The surface this binder covers is a patch of exposed loops beside the edges of strands. Much of it is greasy, with methionine, proline and isoleucine, but charged and polar residues sit among them. A good partner therefore has to bury oily side chains and still satisfy the polar groups. The target is a DUF4864 domain-containing protein from Novosphingobium, and the sequence shown may be only one domain of it. The binder is a minibinder of 64 residues, built from short helices joined by loops.

Target sequence: MIAALAGATSAVPAMAAAPACPGKTFDIFLAAFAANADIQRAHVADPLSSGQIDAQAQPEPRMVTSSLPRAALGFPIMPLGAERRREGLEMRTAPKGGGKFEVVLAKPDTGYQLRYQFQPVGACWQLSAMTDETM

Starting binder sequence: MSKRREEILKRLKKYMRNKRILKLIEPVLKKDISDEEAEKQIVKILKRAGFVEKNIEKVAEILR

Computed backbone of the complex, before any changes:
């Protein structure tokens, strides 16, 4: 019987490092992020700042911001390309300083609007906040 | 509710995607108040809720 104790040296997964960045510029990063739910999942802050109007809030309706762990998030958190095209969503990007970017998804002639904030993380970006501003 | 108010509500329902907010605004349109006062009340609700001023103006345009 040959001892198989050498297997103890193979337990270190190479995948413990930060996820690979899908783009060298924000435009390339955003194109990949917006096209793939797995890329979104890999590039979201944990926890994520999530905002929406709570019409049932007391004493009156108001924007409520919550800090949601990644496990509580649904993906895709940004509508994917097929859905954006089908729904006629327009995407606008604006730099916010400090390597930060803001992305707004809106449907023309409706109150549909989502606002996403991205922050630099090393040589990459990560979604740091999302606000549902839909009216 | 008047025919004008019914038409405004129909247009609001086409524009507004947030059913929770629509439920807050719709009762104002059913009140026996002037169109000017209804707009003021709806705009106040939306401002207090924290909506972006540009988006509130779109709703105000529909009310007119």
């Amino acid at each position: 019987m040959i001892a198989a104790l050498a297997g103890a040296t193979s337990a270190v997964p190479a995948m413990a490092a930060a996820p690979a960045c899908p783009g060298k510029t924000f435009d390339i990063f955003l194109a990949a992020f917006a096209a793939n739910a797995d890329i979104q999942r890999a590039h979201v802050a944990d926890p994520l700042s999530s905002g929406q109007i709570d019409a049932q809030a007391q004493p009156e309706p108001r924007m409520v911001t919550s800090s949601l762990p990644r496990a509580a998030l649904g993906f895709p958190i940004m509508p994917l390309g097929a859905e954006r095209r089908r729904e006629g969503l327009e995407m606008r990007t604006a730099p916010k300083g400090g390597g930060k970017f803001e992305v707004v998804l809106a449907k023309p002639d409706t109150g549909y609007q989502l606002r996403y904030q991205f922050q630099p993380v090393g040589a990459c970006w990560q979604l740091s906040a999302m606000t549902d501003e839909t009216m | 509710m008047s025919k004008r108010r019914e038409e405004i509500l129909k247009r609001l329902k086409k524009y507004m995607r947030n059913k929770r907010i629509l439920k807050l605004i719709e009762p104002v349109l059913k009140k026996d108040i002037s169109d000017e006062e209804a707009e003021k009340q709806i705009v106040k609700i939306l401002k207090r809720a924290g909506f972006v001023e540009k988006n509130i103006e779109k709703v105000a345009e529909i009310l007119r």

Nothing here was tested at the bench: the structures, and every effect on binding, are a model's predictions.

On the target, the patch includes I53, R62, M63, Q113 and R115 in strands, and A55, E60, P61, D109 to Y112 and E133 to M135 in loops. In the starting model, the binder's Y15 lay against D109, T110 and G111, while M16, N18, L46, F51, N55 and V59 gathered around M135. Further along, I21 met I53, L24 met P61, and R48 formed a salt bridge with E60. Each variant below is compared with the parent sequence, meaning the best design up to that point.

## Variant 1: positions 17 and 52

The mutations were R to I at position 17 and V to L at position 52, both in binder loops. R17 touched T110 and T134, with its positive charge near the target's K107, and its backbone hydrogen-bonded with M135. V52 only grazed E133.

Computed binding went up. I17 kept the backbone bond and the contacts with T110 and T134, and added Y112; L52 made light contact with R115 and E133. Removing a positive charge from beside K107 probably helped, though the two mutations were not separated. Both were carried forward.

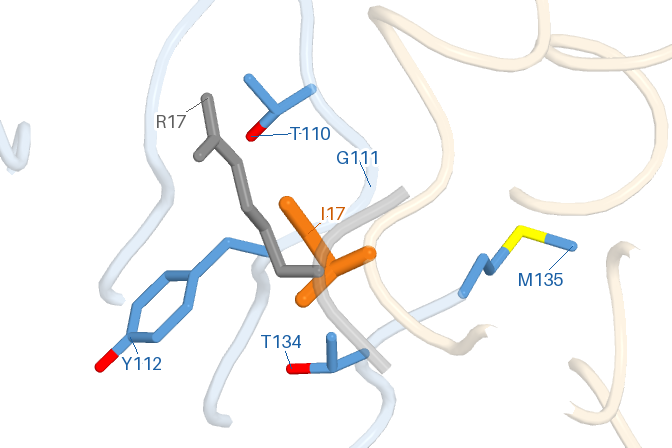
Close-up of R17I with target residues T110, G111, Y112, T134 and M135; the old side chain is gray, the new one orange and the target's residues blue. Here and below, any dashes link polar atoms that lie close in one sampled model; the description keeps to bonds found in a majority of the models.

## Variant 2: positions 16, 17 and 55

Three phenylalanines went in together: M to F at position 16, I to F at position 17 and N to F at position 55. M16 rested on M135, and I17 touched T110, Y112 and T134. N55, in the last helix, now hydrogen-bonded to Q113 and E133.

The change was predicted to weaken binding greatly, and the parent sequence stayed as it was. The model could not place this variant with confidence, so there are no new contacts to read. Losing the amide of N55 may have contributed, but the three mutations cannot be told apart here.

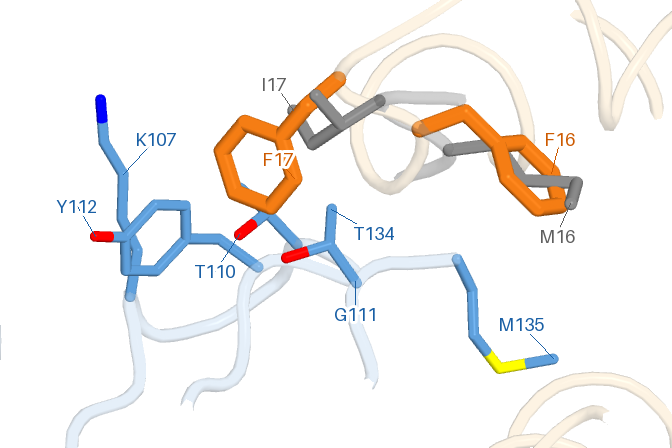
Close-up of M16F and I17F, laid onto the earlier design's pose, with target residues K107, T110, G111, Y112, T134 and M135.

## Variant 3: positions 17 and 32

This variant changed I to K at position 17 and D to K at position 32. I17 lay against T110, Y112 and T134, with its backbone bonded to M135. D32, in a distant loop, had no steady contact with the target.

Computed binding went down, and the parent sequence was kept. K17 held the backbone bond and T110 but lost Y112 and T134, while K32 still touched nothing steadily. A likely reason is that lysine put a positive charge back near K107.

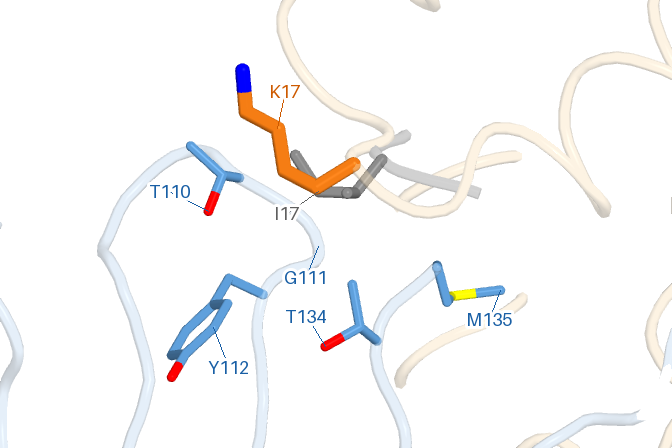
Close-up of I17K with target residues T110, G111, Y112, T134 and M135.

## Variant 4: positions 15, 20 and 55

The mutations were Y to I at position 15, R to K at position 20 and N to Y at position 55. Y15 covered D109, T110 and G111, and its backbone bonded with G111. R20 brushed A55, and N55 hydrogen-bonded to Q113 and E133.

Computed binding fell sharply, so none of the three was kept. No reliable arrangement on the target emerged. Isoleucine lacks the aromatic ring that Y15 laid over the loop, which may be part of the cost.

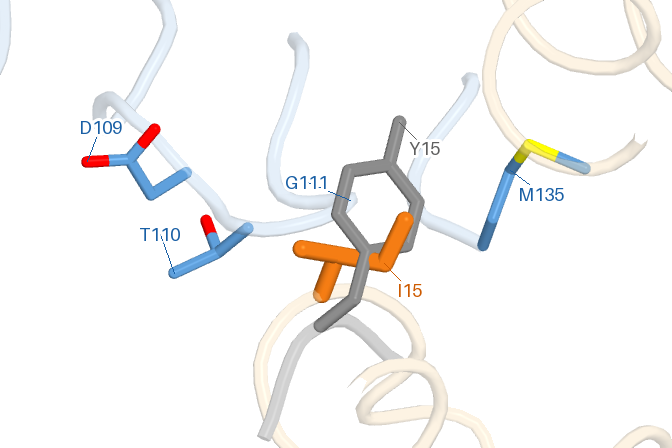
Close-up of Y15I, laid onto the earlier design's pose, with target residues D109, T110, G111 and M135.

## Variant 5: positions 16, 48 and 55

Here M became I at position 16, R became L at position 48 and N became T at position 55. M16 sat on M135, R48 held its salt bridge with E60, and N55 bonded to Q113 and E133.

This set was predicted to weaken binding by a wide margin, and the parent sequence stood. The model gave no trustworthy placement. Leucine cannot form a salt bridge with E60, a plausible contributor among three simultaneous changes.

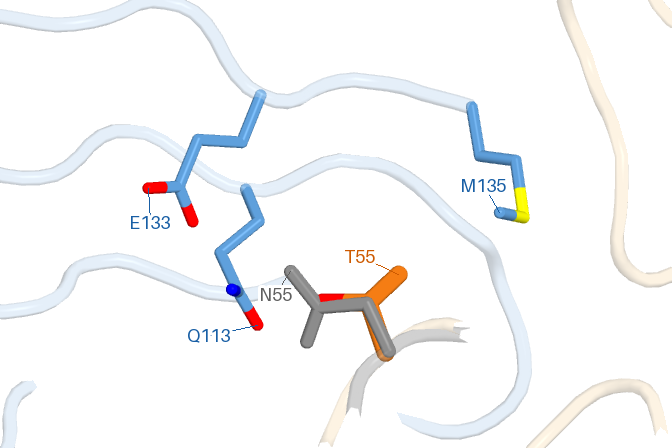
Close-up of N55T with target residues Q113, E133 and M135.

## Variant 6: positions 20 and 49

Two acids were introduced: R to E at position 20 and A to D at position 49. R20 lightly touched A55. A49, at the end of the third helix, made a backbone-to-backbone hydrogen bond with M63.

Computed binding dropped heavily, and neither mutation was retained. The binder's position became uncertain. Added negative charge may suit this area poorly, since the target's own acid E60 is part of it.

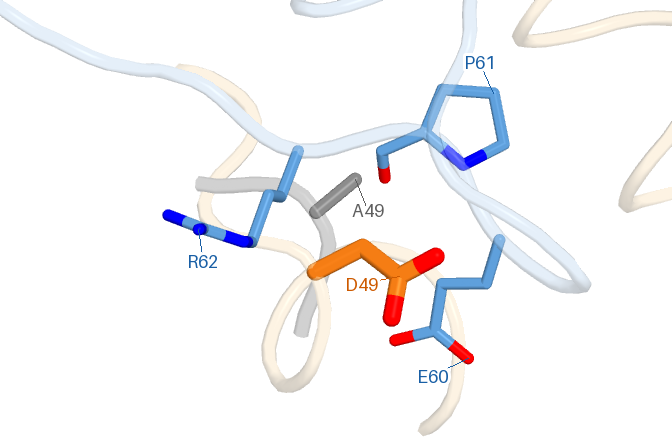
Close-up of A49D, laid onto the earlier design's pose, with target residues E60, P61 and R62.

## Variant 7: positions 15, 24 and 46

The mutations were Y to L at position 15, L to R at position 24 and L to A at position 46. Y15 covered D109, T110 and G111; L24 lay against E60 and P61; L46 touched M135.

The result was a large predicted loss of binding, leaving the parent sequence unchanged. Again the model settled on no dependable pose. All three mutations removed an aromatic or greasy surface, which probably hurt, but their shares are unknown.

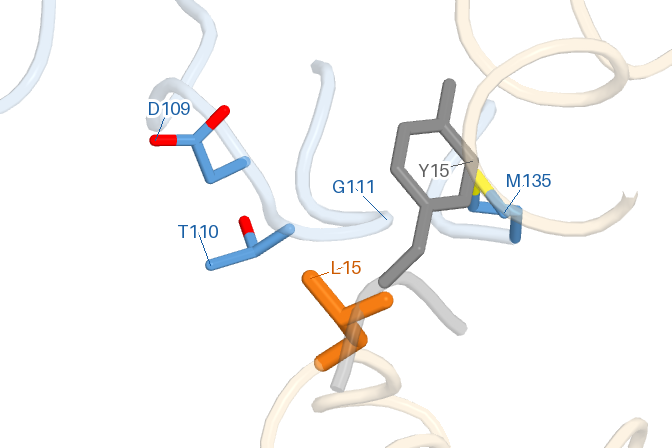
Close-up of Y15L with target residues D109, T110, G111 and M135.

## Variant 8: positions 15 and 17

This pair changed Y to I at position 15 and I to H at position 17. Y15 rested on D109, T110 and G111, and I17 on T110, Y112 and T134. Both also held backbone bonds, to G111 and M135 respectively.

Computed binding went down severely, and the pair was dropped. The contacts could not be modelled with confidence. Histidine is more polar than isoleucine and may suit the spot less well, while position 15 again lost its ring.

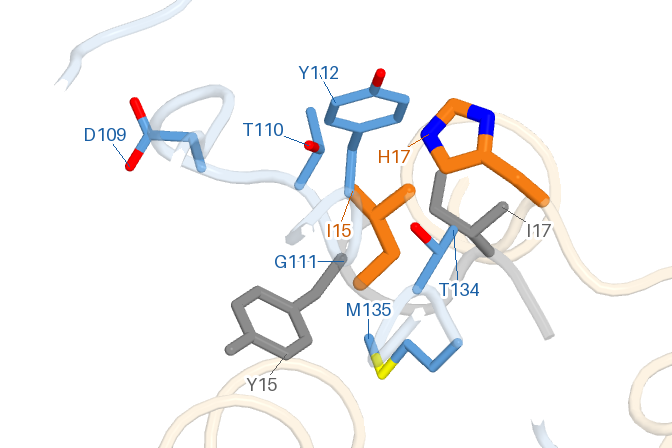
Close-up of Y15I and I17H with target residues D109, T110, G111, Y112, T134 and M135.

## Variant 9: positions 49 and 50

Neighboring small residues were enlarged: A to F at position 49 and G to F at position 50. A49 had its backbone bond with M63, and G50 came only lightly against the same residue.

The pair was predicted to weaken binding strongly, so the parent sequence remained. The modelled complex was not dependable. Two bulky rings side by side may have been too much for a place occupied by two very small residues.

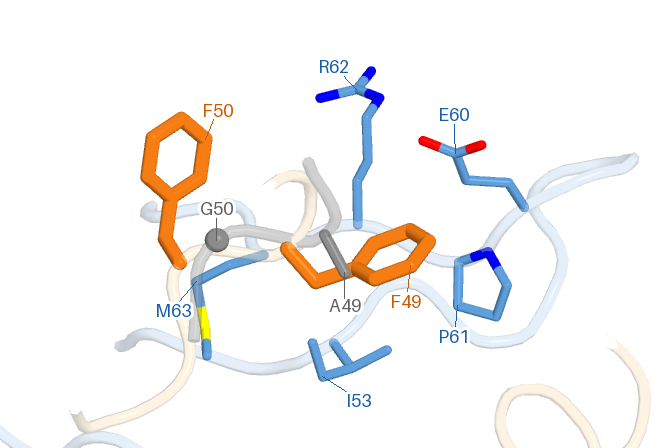
Close-up of A49F and G50F, laid onto the earlier design's pose, with target residues I53, E60, P61, R62 and M63.

## Variant 10: position 49

A single mutation, A to Y at position 49, was tried alone. A49 offered little side chain, and its recorded contact was the backbone bond with M63.

Computed binding fell a long way, and A49 stayed. The model found no convincing placement. The much larger side chain may have been hard to accommodate in this parent sequence.

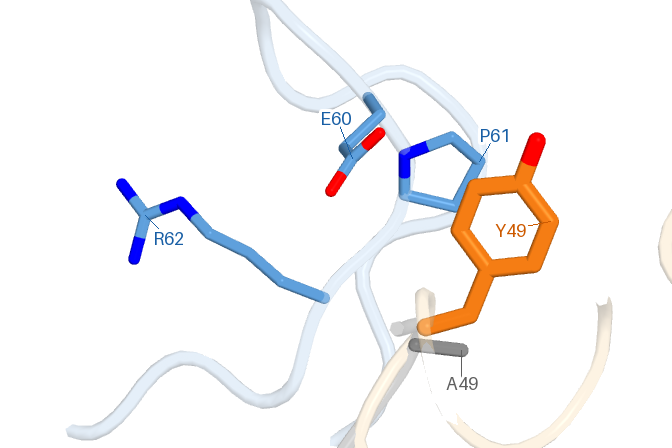
Close-up of A49Y with target residues E60, P61 and R62.

## Variant 11: positions 18 and 51

The mutations were N to L at position 18 and F to Y at position 51, both in loops. N18 touched M135 and bonded to it through the backbone. F51 lay against I53 and M135.

Binding was predicted to weaken markedly, and both original residues were kept. The pose was too uncertain to interpret. Tyrosine adds a polar hydroxyl to a ring that faced greasy residues, a possible but unproven cause.

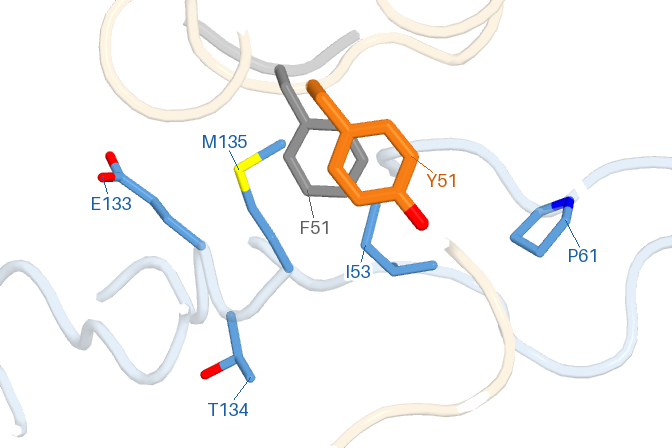
Close-up of F51Y, laid onto the earlier design's pose, with target residues I53, P61, E133, T134 and M135.

## Variant 12: positions 48 and 54

This variant changed R to E at position 48 and K to Y at position 54. R48 formed the salt bridge with E60. K54, in the last helix, placed its positive charge near the target's R115.

Computed binding went down by a large amount, and the parent sequence held. No steady set of contacts was predicted. E48 would set a negative charge against E60, a likely source of trouble; K54Y cannot be judged separately.

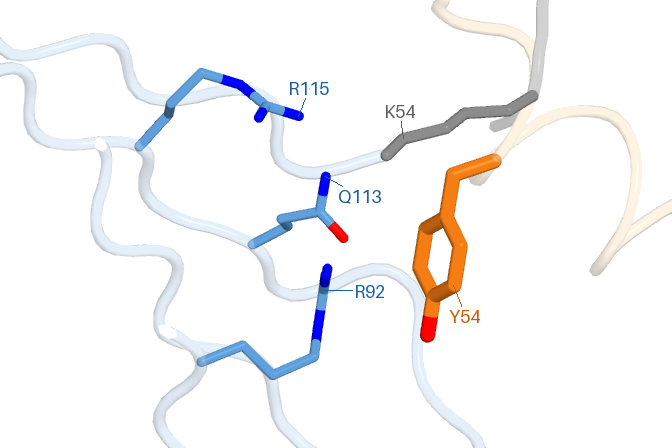
Close-up of K54Y with target residues R92, Q113 and R115.

## Variant 13: position 16

One mutation was made: M to F at position 16, in the loop after the first helix. M16 rested on M135.

The mutation was predicted to strengthen binding, and F16 joined the parent sequence. F16 kept the contact with M135, and Y15 now reached that residue too, although L46 lost it. An aromatic ring probably suits the greasy, sulfur-containing side chain of M135.

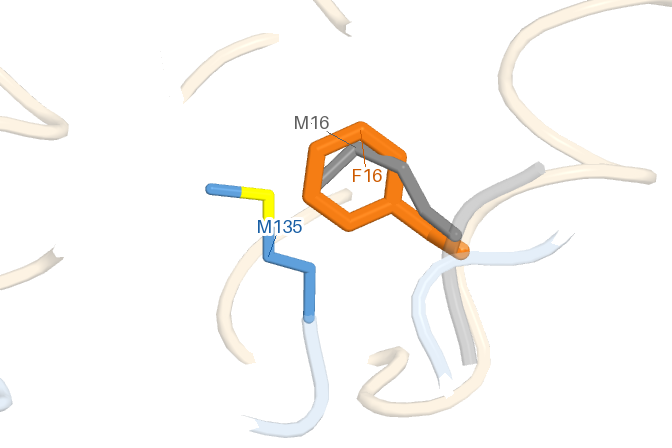
Close-up of M16F with target residue M135.

## Variant 14: positions 13, 20 and 49

Three mutations were combined: K to R at position 13, R to K at position 20 and A to Y at position 49. K13 had no steady contact, R20 lay against A55, and A49 had its backbone bond with M63.

Computed binding fell steeply, and the parent sequence was retained. Y49 gained P61 and kept the M63 bond, K20 skimmed A55 and Q56, and I21 lost P61. These modest shifts do not explain so large a drop.

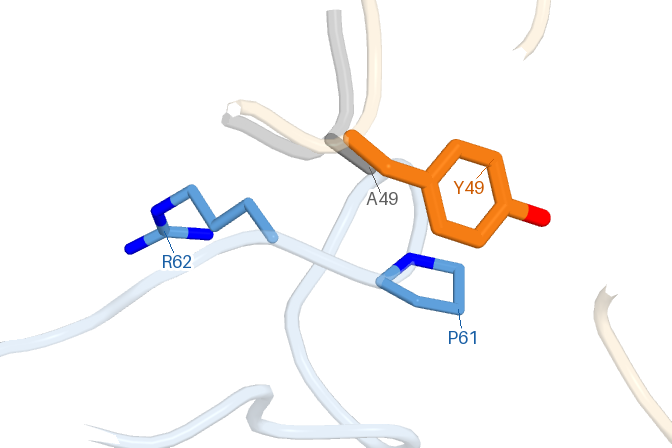
Close-up of A49Y with target residues P61 and R62.

## Variant 15: position 49

A to Y at position 49 was now tested alone beside F16. A49 still had its backbone bond with M63.

Binding was predicted to weaken greatly, so A49 stayed. Y49 reached A55 and P61, but its bond with M63 was gone. R20 lost A55, and both I21 and L24 lost P61, although N55 gained M135. The large side chain may have displaced its neighbors.

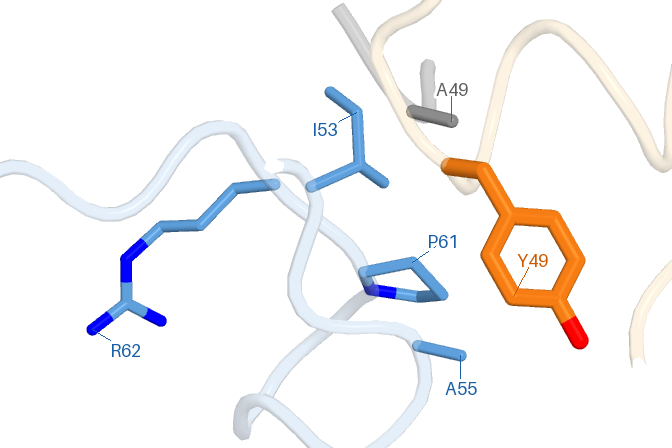
Close-up of A49Y with target residues I53, A55, P61 and R62.

## Variant 16: positions 20, 45 and 49

The mutations were R to K at position 20, I to R at position 45 and A to Y at position 49. R20 lay against A55, I45 had no steady target contact, and A49 had the backbone bond with M63.

Computed binding went up, and all three mutations were adopted. K20 held A55, while Y49 lay against E60 and P61 and kept the M63 bond; L52 also gained E133. Tyrosine's ring plausibly suits P61, but only this combination succeeded. R45 touched nothing steadily, so the contacts do not show what it contributed.

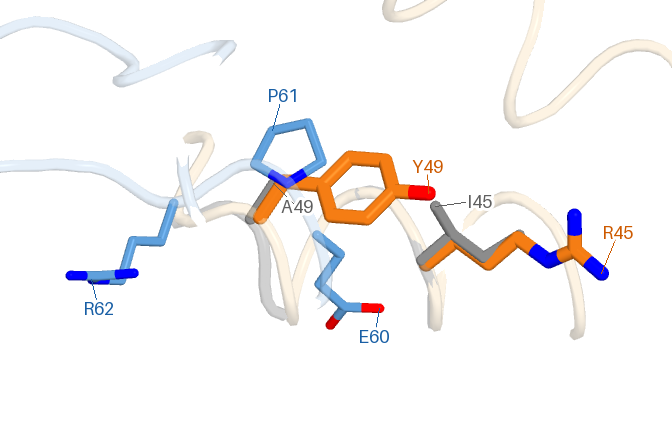
Close-up of A49Y and I45R with target residues E60, P61 and R62.

## The final design

The last parent sequence was the best overall, with computed binding far above the starting design's. It carried F16, I17, K20, R45, Y49 and L52.

Final binder sequence: MSKRREEILKRLKKYFINKKILKLIEPVLKKDISDEEAEKQIVKRLKRYGFLEKNIEKVAEILR

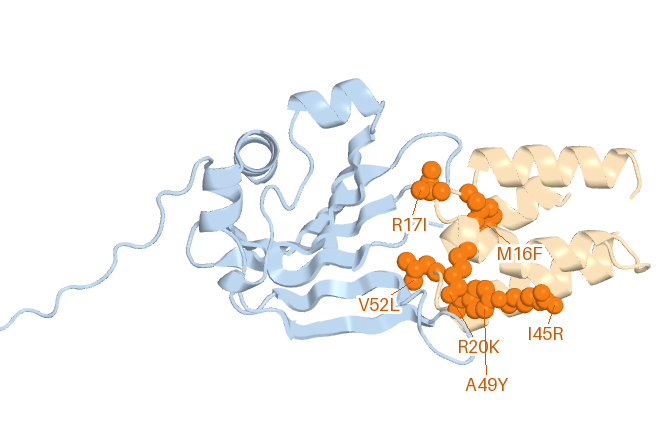
The whole final complex, with the target pale blue, the binder pale orange and the side chains that differ from the start shown as orange spheres.

## What this target wants from a binder

The predictions favor a greasy, partly aromatic cluster around M135. F16 is the clearest case, because that mutation improved the prediction alone. F51, L46 and V59 also contribute there; V59 was never varied. Y15 belongs beside the D109 to G111 loop, and swaps to I or L failed each time, though always in company.

Position 17 favors an uncharged, greasy side chain of moderate size. I did better than R or K near K107, while F and H appeared only in failed combinations. N18 is best left alone on present evidence, as its one replacement failed alongside F51Y.

Around E60 and P61, the predictions favor R48 for its salt bridge and L24 for greasy contact. Acids at positions 20, 48 and 49 appeared only in losing variants. Either R or K can serve at position 20. Y49 is conditional: it failed alone in two parent sequences and succeeded only with K20 and R45, so it should not be copied in isolation.

Finally, N55 is favored for its hydrogen bonds to Q113 and E133; F, Y and T all failed there, but never alone. The safest reading is to keep these polar anchors, add greasy surface around M135, and avoid new positive charge near K107 or negative charge near E60.